Interviewer: Which surface of the target does the binder cover?

Designer: A patch of strands and loops, rich in arginines and including the N-terminus, on a DUF736 domain-containing protein from Phenylobacterium sp. All structures and binding outcomes here are computed, not measured.

Interviewer: The target sequence is: MTILGHFTQAGEDYAGAVRTLSLSADLRFVRAPSENERAPSHRVMTGEAECGAAWLSQDEACVLNVRLDDPSWPEPVRARLVRGRGDDLLLVWRRPAPE

The starting antibody Fv is: VH: EVKLHQSGAELVNPGASVKISCKAPGYYFDFIYIEWVKQRPGHGLEWIGEIEIDRGRANYNEKFKDKATFTADTSSNTAYMQLSSLTSDDSAVYYCAKDFLWYWGQGTTVTVSS VL: DIELTQSPSSMYASLGERVTITCKASQDIEYIDNWFQQKPGKSPKTLIYHTDVLMDGVPSRFSGSGSGQDYSLIISSLEFEDMGIYYCLQEGSSPDTFGGGTKLELK

Predicted complex (target, then binder):
């Protein structure tokens, strides 16, 4: 797995940053309750802009399934927010298979 | 608890093909990567490759690219691995797993008769 | 491909003994992705990920450490239920590769 960034929990929200060779962004995962079970549990925010969505995971070690998107990307990035050491949370990613 | 259910044991002839299924729980927009692993007695564990169930995109270990073919059915949340041109070296237990190999199926024993 | 060399390949240990299993990578890696336990006739079970993070429900007597090429799984006080085969895994470089395994048996 590849680590894109580190996050911490603040109430029902999460905050941290993505830091890669070409990507540097502060992100917030903001709780967005909905009666629709299929709707995202969280919105992904960079400043005031929405740049993705996240869903609560059914897995014990995985906290959120995360979808990030940017107009300059050929497709959305799919990542997982997982527990790390202590209070640290890791945003992890796997390179998708070739088309 | 996450559970992956694999198809039952297979006894097959040399030169034949076999197709193993792996059904994953998940319908809440869970991103599912199914990984496949081979285990032979005395040979440890070998990573065969992976498939994204919803996109159907597969990534193979070069060692297995001519042996294994992955497919998926998103409506049933099931991944499949087909092994072709079977030989005695293909006799093994095959596992599916998800989430960076954190959660494993029960295994499928393939026995290639001589 | 990154080779993971586990030591020892097998061992006997007594209840209450401290057990150390090592995993050496053929080149520097940032972390070991998983340590698995496999009991006879069962599928592997993840104990530790990201070098030293315990999966939920794994007893605190298990720990992991390491950096670079050298990683270890430690059982601080062996219990009967800890018998089985232990594997390390790296996923940082494709293909994913496993250590050769360490069989742990009660003396």
């Amino acid at each position: 797995m590849t680590i894109l960034g580190h996050f911490t929990q603040a109430g029902e929200d999460y905050a941290g940053a993505v830091r890669t060779l070409s990507l540097s962004a502060d992100l917030r995962f903001v709780r967005a309750p909905s009666e629709n079970e299929r709707a995202p549990s969280h919105r992904v925010m960079t400043g005031e802009a929405e740049c993705g969505a996240a869903w609560l995971s059914q897995d014990e070690a995985c906290v959120l399934n995360v979808r990030l998107d940017d107009p300059s990307w050929p497709e959305p990035v799919r990542a997982r927010l997982v527990r790390g050491r202590g209070d640290d949370l890791l945003l992890v990613w796997r390179r998708p298979a070739p088309e | 608890e996450v559970k992956l259910h694999q198809s039952g044991a297979e006894l097959v002839n040399p030169g034949a093909s076999v197709k193993i299924s792996c059904k994953a729980p998940g319908y809440y927009f869970d991103f599912i990567y199914i990984e496949w692993v081979k285990q032979r007695p005395g040979h440890g564990l070998e990573w065969i490759g992976e498939i994204e169930i919803d996109r159907g995109r597969a990534n193979y270990n070069e060692k297995f690219k001519d042996k294994a073919t992955f497919t998926a059915d998103t409506s049933s949340n099931t991944a499949y691995m087909q092994l072709s041109s079977l030989t005695s070296d293909d006799s093994a237990v095959y596992y599916c797993a998800k989430d960076f190999l954190w959660y494993w199926g029960q295994g499928t024993t393939v026995t290639v008769s001589s | 491909d990154i080779e993971l060399t586990q030591s020892p390949s097998s061992m006997y240990a007594s209840l209450g003994e401290r057990v150390t299993i090592t995993c050496k990578a053929s080149q520097d890696i940032e972390y070991i992705d998983n340590w698995f336990q496999q009991k006879p006739g069962k599928s592997p079970k993840t104990l530790i990920y990201h070098t030293d993070v315990l999966m939920d429900g794994v007893p605190s007597r298990f720990s992991g450490s390491g950096s670079g090429q050298d990683y270890s799984l430690i059982i601080s006080s062996l219990e009967f239920e800890d018998m089985g085969i232990y594997y390390c895994l790296q996923e940082g470089s494709s293909p994913d590769t496993f250590g050769g395994g360490t069989k742990l048996e009660l003396k």

Numbering is sequential along each chain. Binder residues are marked heavy or light, and the rest belong to the target. The best design so far is the baseline.

Take heavy Y28Q with light D52Q. Heavy Y28, in CDR-H1, has no stable contact, while light D52, in CDR-L2, forms a salt bridge with R85. Is affinity gained or lost?

Designer: Neither; predicted affinity is conserved, and the baseline stays. Heavy Q28 rests against W55 and N65 and hydrogen-bonds to the L56 backbone, but its neighbours lose contacts and light Q52 only grazes R85. Gains and losses may cancel.

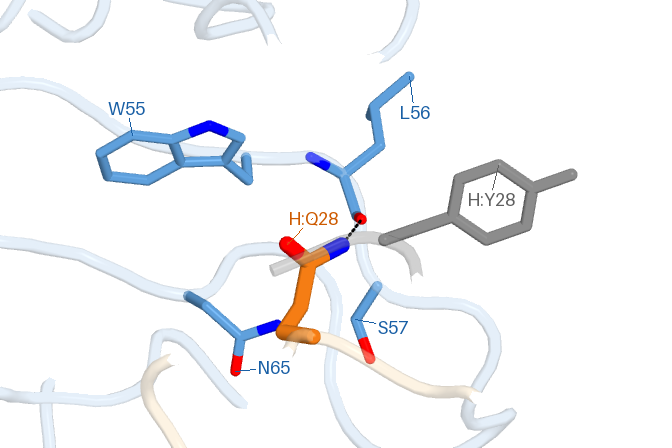
Heavy Y28Q near W55, L56 and N65, with the old binder overlaid on the new pose (old side chain gray, new orange, target residues blue). Each close-up shows one of several predicted models, with close polar atoms joined by dashes; the description keeps to bonds found in a majority of the models.

Interviewer: Heavy D99, in CDR-H3, pairs with R80 but sits near the like-charged D59. How would you categorise heavy D99N?

Designer: Affinity-enhancing in the prediction, so it becomes the baseline. Asparagine hydrogen-bonds to both D59 and R80. A neutral amide can donate and accept hydrogen bonds, and relieving the repulsion probably outweighs losing the salt bridge.

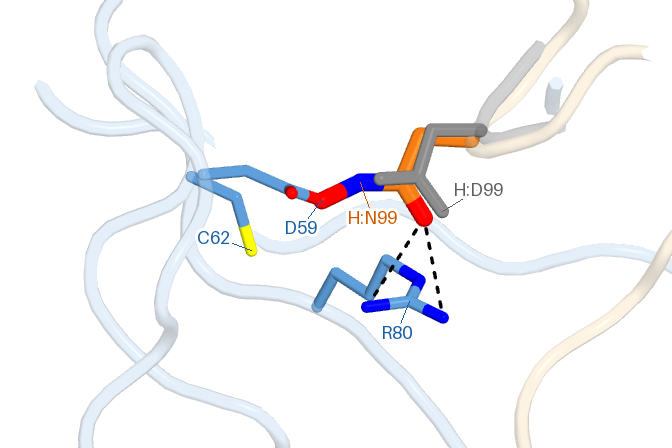
Heavy D99N with D59, C62 and R80.

Interviewer: Light S94, in CDR-L3, makes no lasting contact. What does light S94Y do to affinity?

Designer: It lowers predicted affinity. The tyrosine only brushes R94, adding bulk with little return, though the contacts don't explain the drop.

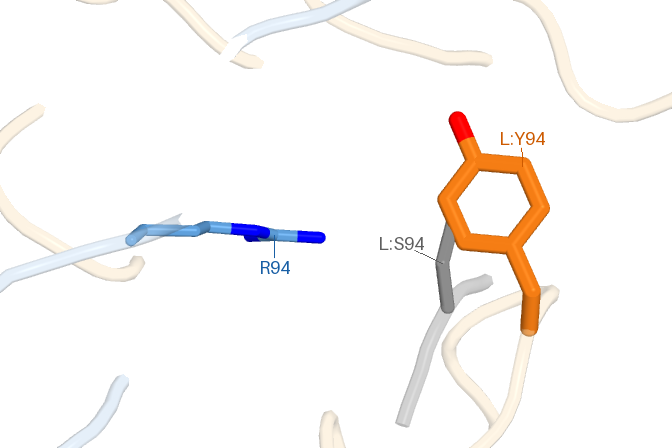
Light S94Y beside R94.

Interviewer: Heavy F31, in CDR-H1, lies against N65 and R78. Does heavy F31M bind better?

Designer: No, it is predicted to bind worse. Methionine touches R78 and A79, with a backbone hydrogen bond to R80, but leaves N65. A flat ring may cover this strand surface better than a flexible chain.

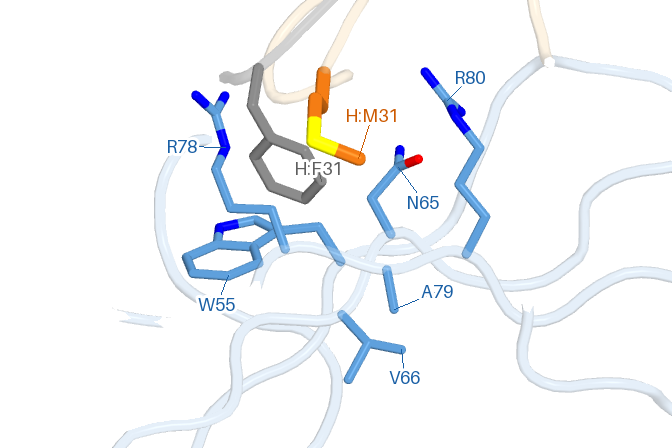
Heavy F31M with N65, R78, A79 and R80.

Interviewer: Heavy N99 links D59 and R80, and light E91, in CDR-L3, pairs with R94. Do heavy N99Y and light E91D strengthen the hold?

Designer: No, modelled binding weakens. Light D91 keeps the salt bridge and adds hydrogen bonds to the M1 backbone. Heavy Y99 still bonds to D59 but merely leans on R80. That missing bond may matter, though either mutation could be responsible.

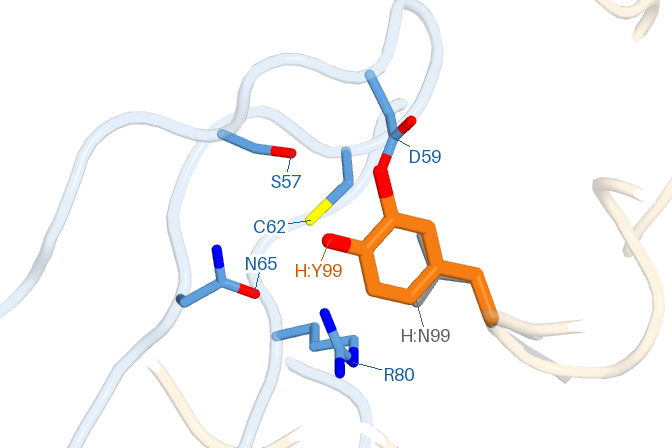
Heavy N99Y with D59, N65 and R80.

Interviewer: Characterise heavy Y28N with heavy Y33T, both in CDR-H1. Heavy Y28 has no firm contact, and heavy Y33 skims R94 and P96.

Designer: Improved binding is predicted, and both are carried forward. Neither new residue holds the target, but heavy F29 gains contact with R38, heavy F31 with R67, and the heavy D30 backbone with R80. Smaller side chains may let the loop settle, though neither mutation can be credited alone.

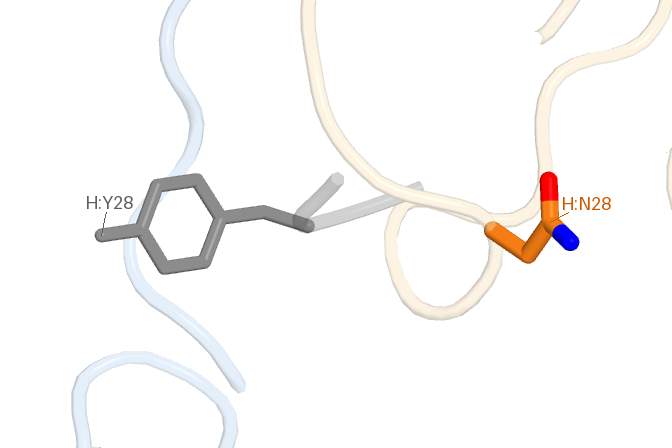
Heavy Y28N, with the old binder overlaid on the new pose and no target residue near enough to draw.

Interviewer: Light E91 and light D96, in CDR-L3, both form salt bridges with R94. Is affinity gained or lost with light E91K and light D96I?

Designer: Predicted affinity falls sharply, and no reliable pose emerges. Replacing two acids with a positive charge and a hydrophobic group plausibly spoils the site for R94.

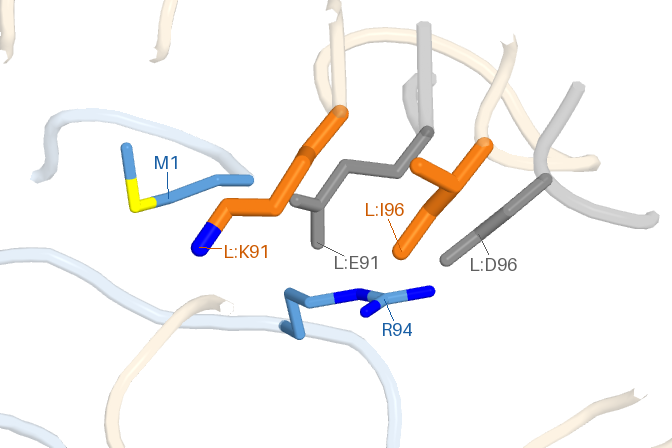
Light E91K and light D96I with M1 and R94.

Interviewer: Heavy D54, in CDR-H2, pairs with R78, and light D96 with R94. Where do heavy D54T and light D96E fall?

Designer: They are predicted to be strongly affinity-reducing. Light E96 keeps its salt bridge, while heavy T54 loses hold of R78. The lost charge pair is the likelier cause, but the longer glutamate could contribute.

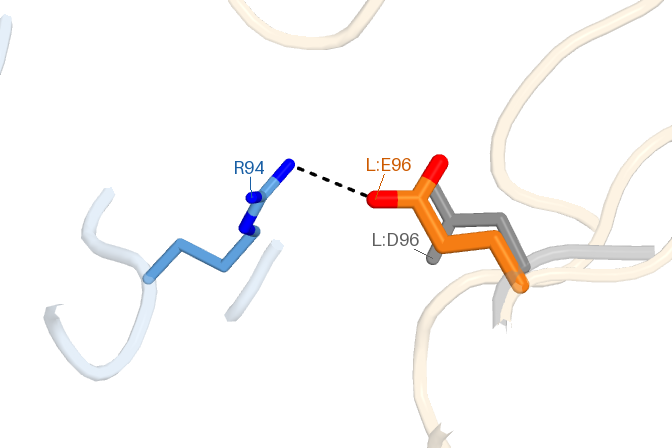
Light D96E beside R94.

Interviewer: Heavy N59, in CDR-H2, touches A97, and light D33, in CDR-L1, hydrogen-bonds to the M1 backbone. What do heavy N59E and light D33P do?

Designer: They lower computed affinity. Heavy E59 still touches A97, but proline cannot supply the bond to M1 and may distort the loop.

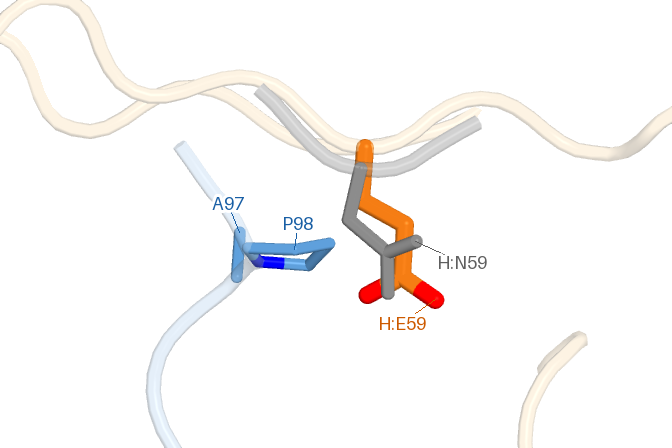
Heavy N59E with A97 and P98.

Interviewer: Heavy Y27, in CDR-H1, bonds to E37 and rests on R38. Heavy E50, in CDR-H2, pairs with R94. Is binding better with heavy Y27F and heavy E50Q?

Designer: No, worse in the model. Heavy F27, lacking the hydroxyl, loses its contacts, and heavy Q50 reduces a salt bridge to a hydrogen bond. Either loss could account for it.

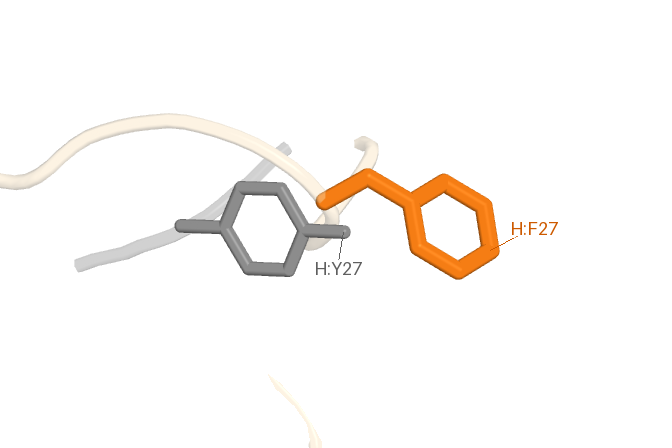
Heavy Y27F, with the old binder overlaid on the new pose and no target residue within drawing range.

Interviewer: Heavy N99 bonds to D59 and R80, and light D33 to M1. Do heavy N99D and light D33F tighten the grip?

Designer: No, predicted binding is much weaker. Heavy D99 regains the R80 salt bridge along with its repulsion from D59, and light F33 loses the bond to M1. Both changes plausibly hurt.

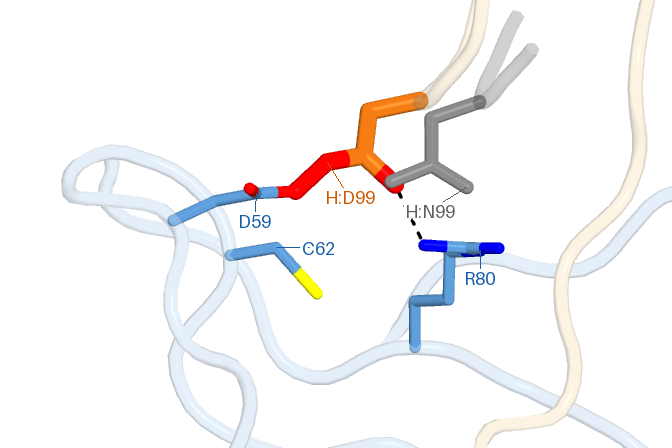
Heavy N99D with D59, C62 and R80.

Interviewer: In CDR-L2, light D52 pairs with R85 and light V53 sits against G84. What is the outcome of light D52S with light V53I?

Designer: Predicted binding improves, making this the baseline. Light S52 hardly reaches R85, light I53 stays on G84, and heavy N59 picks up P98. Isoleucine may cover the glycine more fully, but the contacts don't settle the cause. As with glutamine earlier, the R85 salt bridge looks dispensable.

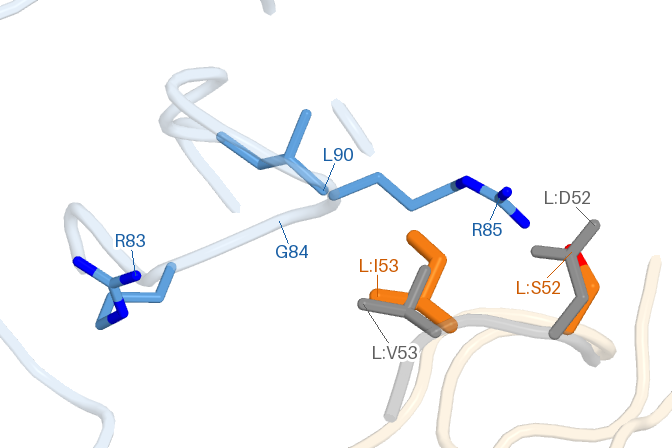
Light V53I and light D52S with R83, G84, R85 and L90.

Interviewer: Heavy N99 still links D59 and R80. Does heavy N99D alone gain or lose affinity?

Designer: It loses a great deal in the prediction. Aspartate again pairs with R80 while crowding D59 with negative charge. This isolates the mutation and supports the idea that both neighbours need satisfying.

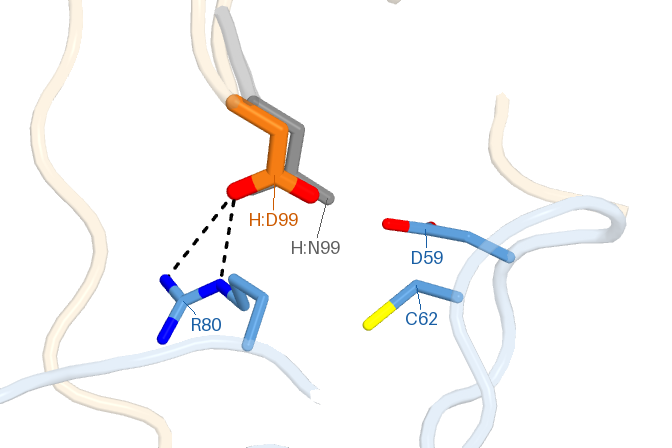
Heavy N99D alongside D59, C62 and R80.

Interviewer: Light Y31, in CDR-L1, packs against M1 and bonds to its backbone. How would you class light Y31N?

Designer: As strongly affinity-reducing, by prediction. Asparagine makes no stable contact, and light D33 also lets go of M1, although other residues gain contacts there. Tyrosine's reach and ring probably both help hold the N-terminus.

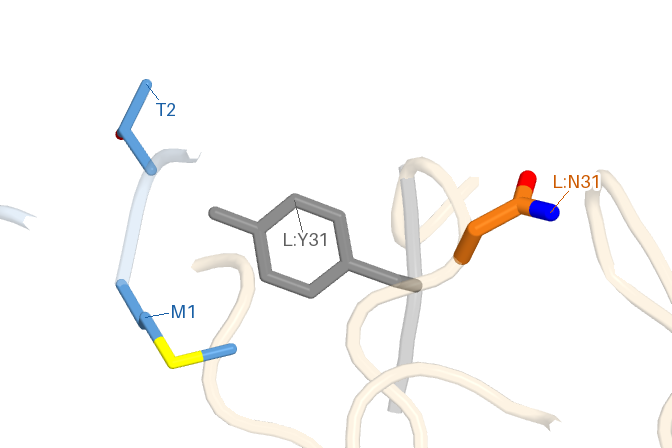
Light Y31N with M1 and T2.

Interviewer: In CDR-H2, heavy D54 pairs with R78, and heavy R57 with E75 and E99. What do heavy D54E and heavy R57T do?

Designer: They greatly lower expected affinity. Heavy E54 scarcely meets R78, and heavy T57 touches E99 without either salt bridge. Keeping a charge apparently does not guarantee its pairing, though the blame cannot be divided.

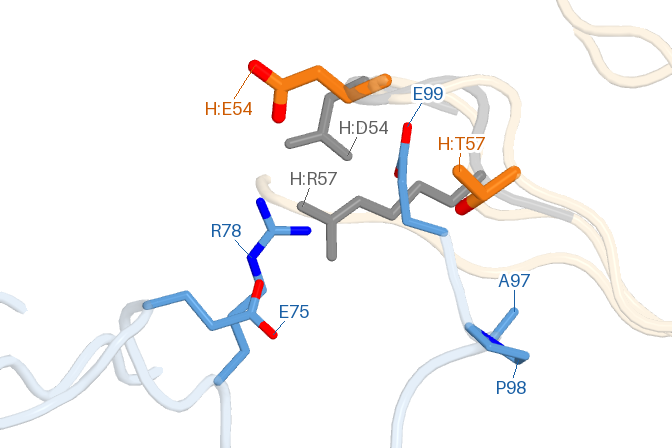
Heavy R57T and heavy D54E with E75, R78 and E99.

Interviewer: Heavy I32, in CDR-H1, grazes R80, while light Y31 holds M1. Is binding better with heavy I32E and light Y31D?

Designer: No, it is predicted to be far worse. Heavy E32 pairs with R80 but lies near D59, echoing aspartate at heavy 99. Light D31 loses M1, as asparagine did, which might suffice to explain the drop.

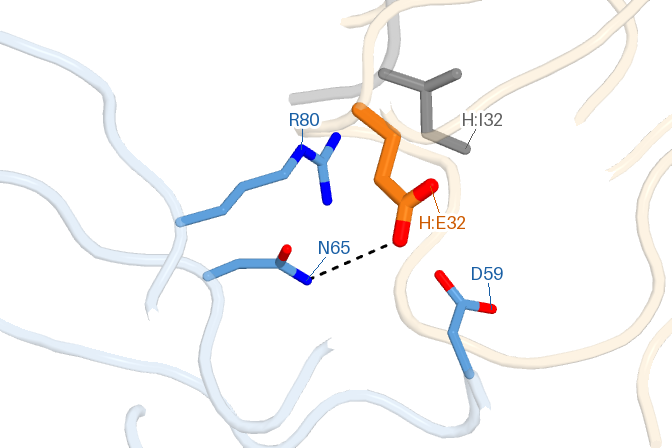
Heavy I32E with D59, N65 and R80.

Interviewer: Heavy W102, in CDR-H3, contacts M1, A61, C62 and V82. Does heavy W102H strengthen binding?

Designer: No, modelled binding weakens greatly. Histidine retains only a glancing contact with A61. It is probably too small and polar to fill this hydrophobic patch.

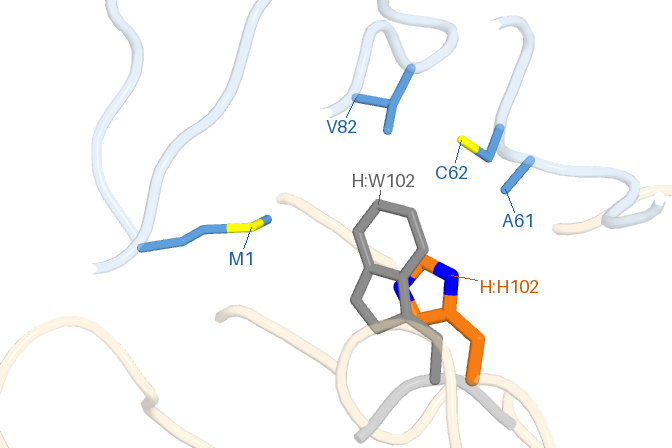
Heavy W102H with M1, A61, C62 and V82.

Interviewer: Heavy I32 skims R80, and light D33 bonds to the M1 backbone. Characterise heavy I32V with light D33K.

Designer: Predicted binding is impaired. Valine skims R80 much as before, while lysine gives up the M1 bond and puts positive charge near R94. That makes lysine the likelier cause.

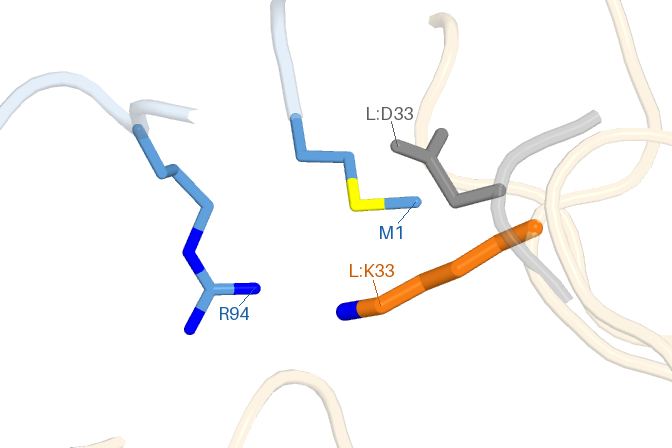
Light D33K with M1 and R94.

Interviewer: Which design is best overall?

Designer: The one carrying heavy Y28N, Y33T and D99N with light D52S and V53I. It has a confident modelled interface and is predicted to bind far better than the start.

Its sequence is: VH: EVKLHQSGAELVNPGASVKISCKAPGYNFDFITIEWVKQRPGHGLEWIGEIEIDRGRANYNEKFKDKATFTADTSSNTAYMQLSSLTSDDSAVYYCAKNFLWYWGQGTTVTVSS VL: DIELTQSPSSMYASLGERVTITCKASQDIEYIDNWFQQKPGKSPKTLIYHTSILMDGVPSRFSGSGSGQDYSLIISSLEFEDMGIYYCLQEGSSPDTFGGGTKLELK

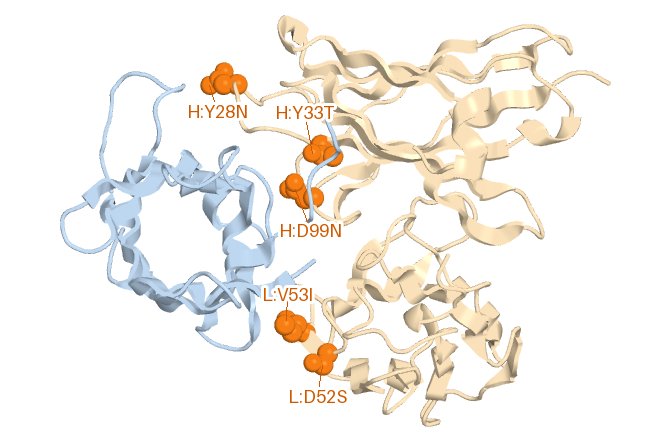
The final complex, with the target pale blue, the binder pale orange and side chains that differ from the start as orange spheres.

Interviewer: What does this target want from a binder?

Designer: The predictions favor aromatic packing surrounded by matched charges. Heavy F31 lies across the strands, heavy F100 and W102 cover M1 and nearby valines, and light Y31 and D33 bond to the M1 backbone. R94 draws acids at heavy 35 and 50 and light 91 and 96. R78 pairs with heavy E52 and D54, while E75 and E99 suit arginine at heavy 57. Between D59 and R80, the clearest preference is neutral asparagine at heavy 99.

Smaller residues at heavy 28 and 33 are favored as a pair, as are serine and isoleucine at light 52 and 53. The predictions argue against acids beside D59, positive charge near R94, bulk at light 94, and replacing the aromatics at heavy 31, heavy 102 or light 31 with smaller side chains.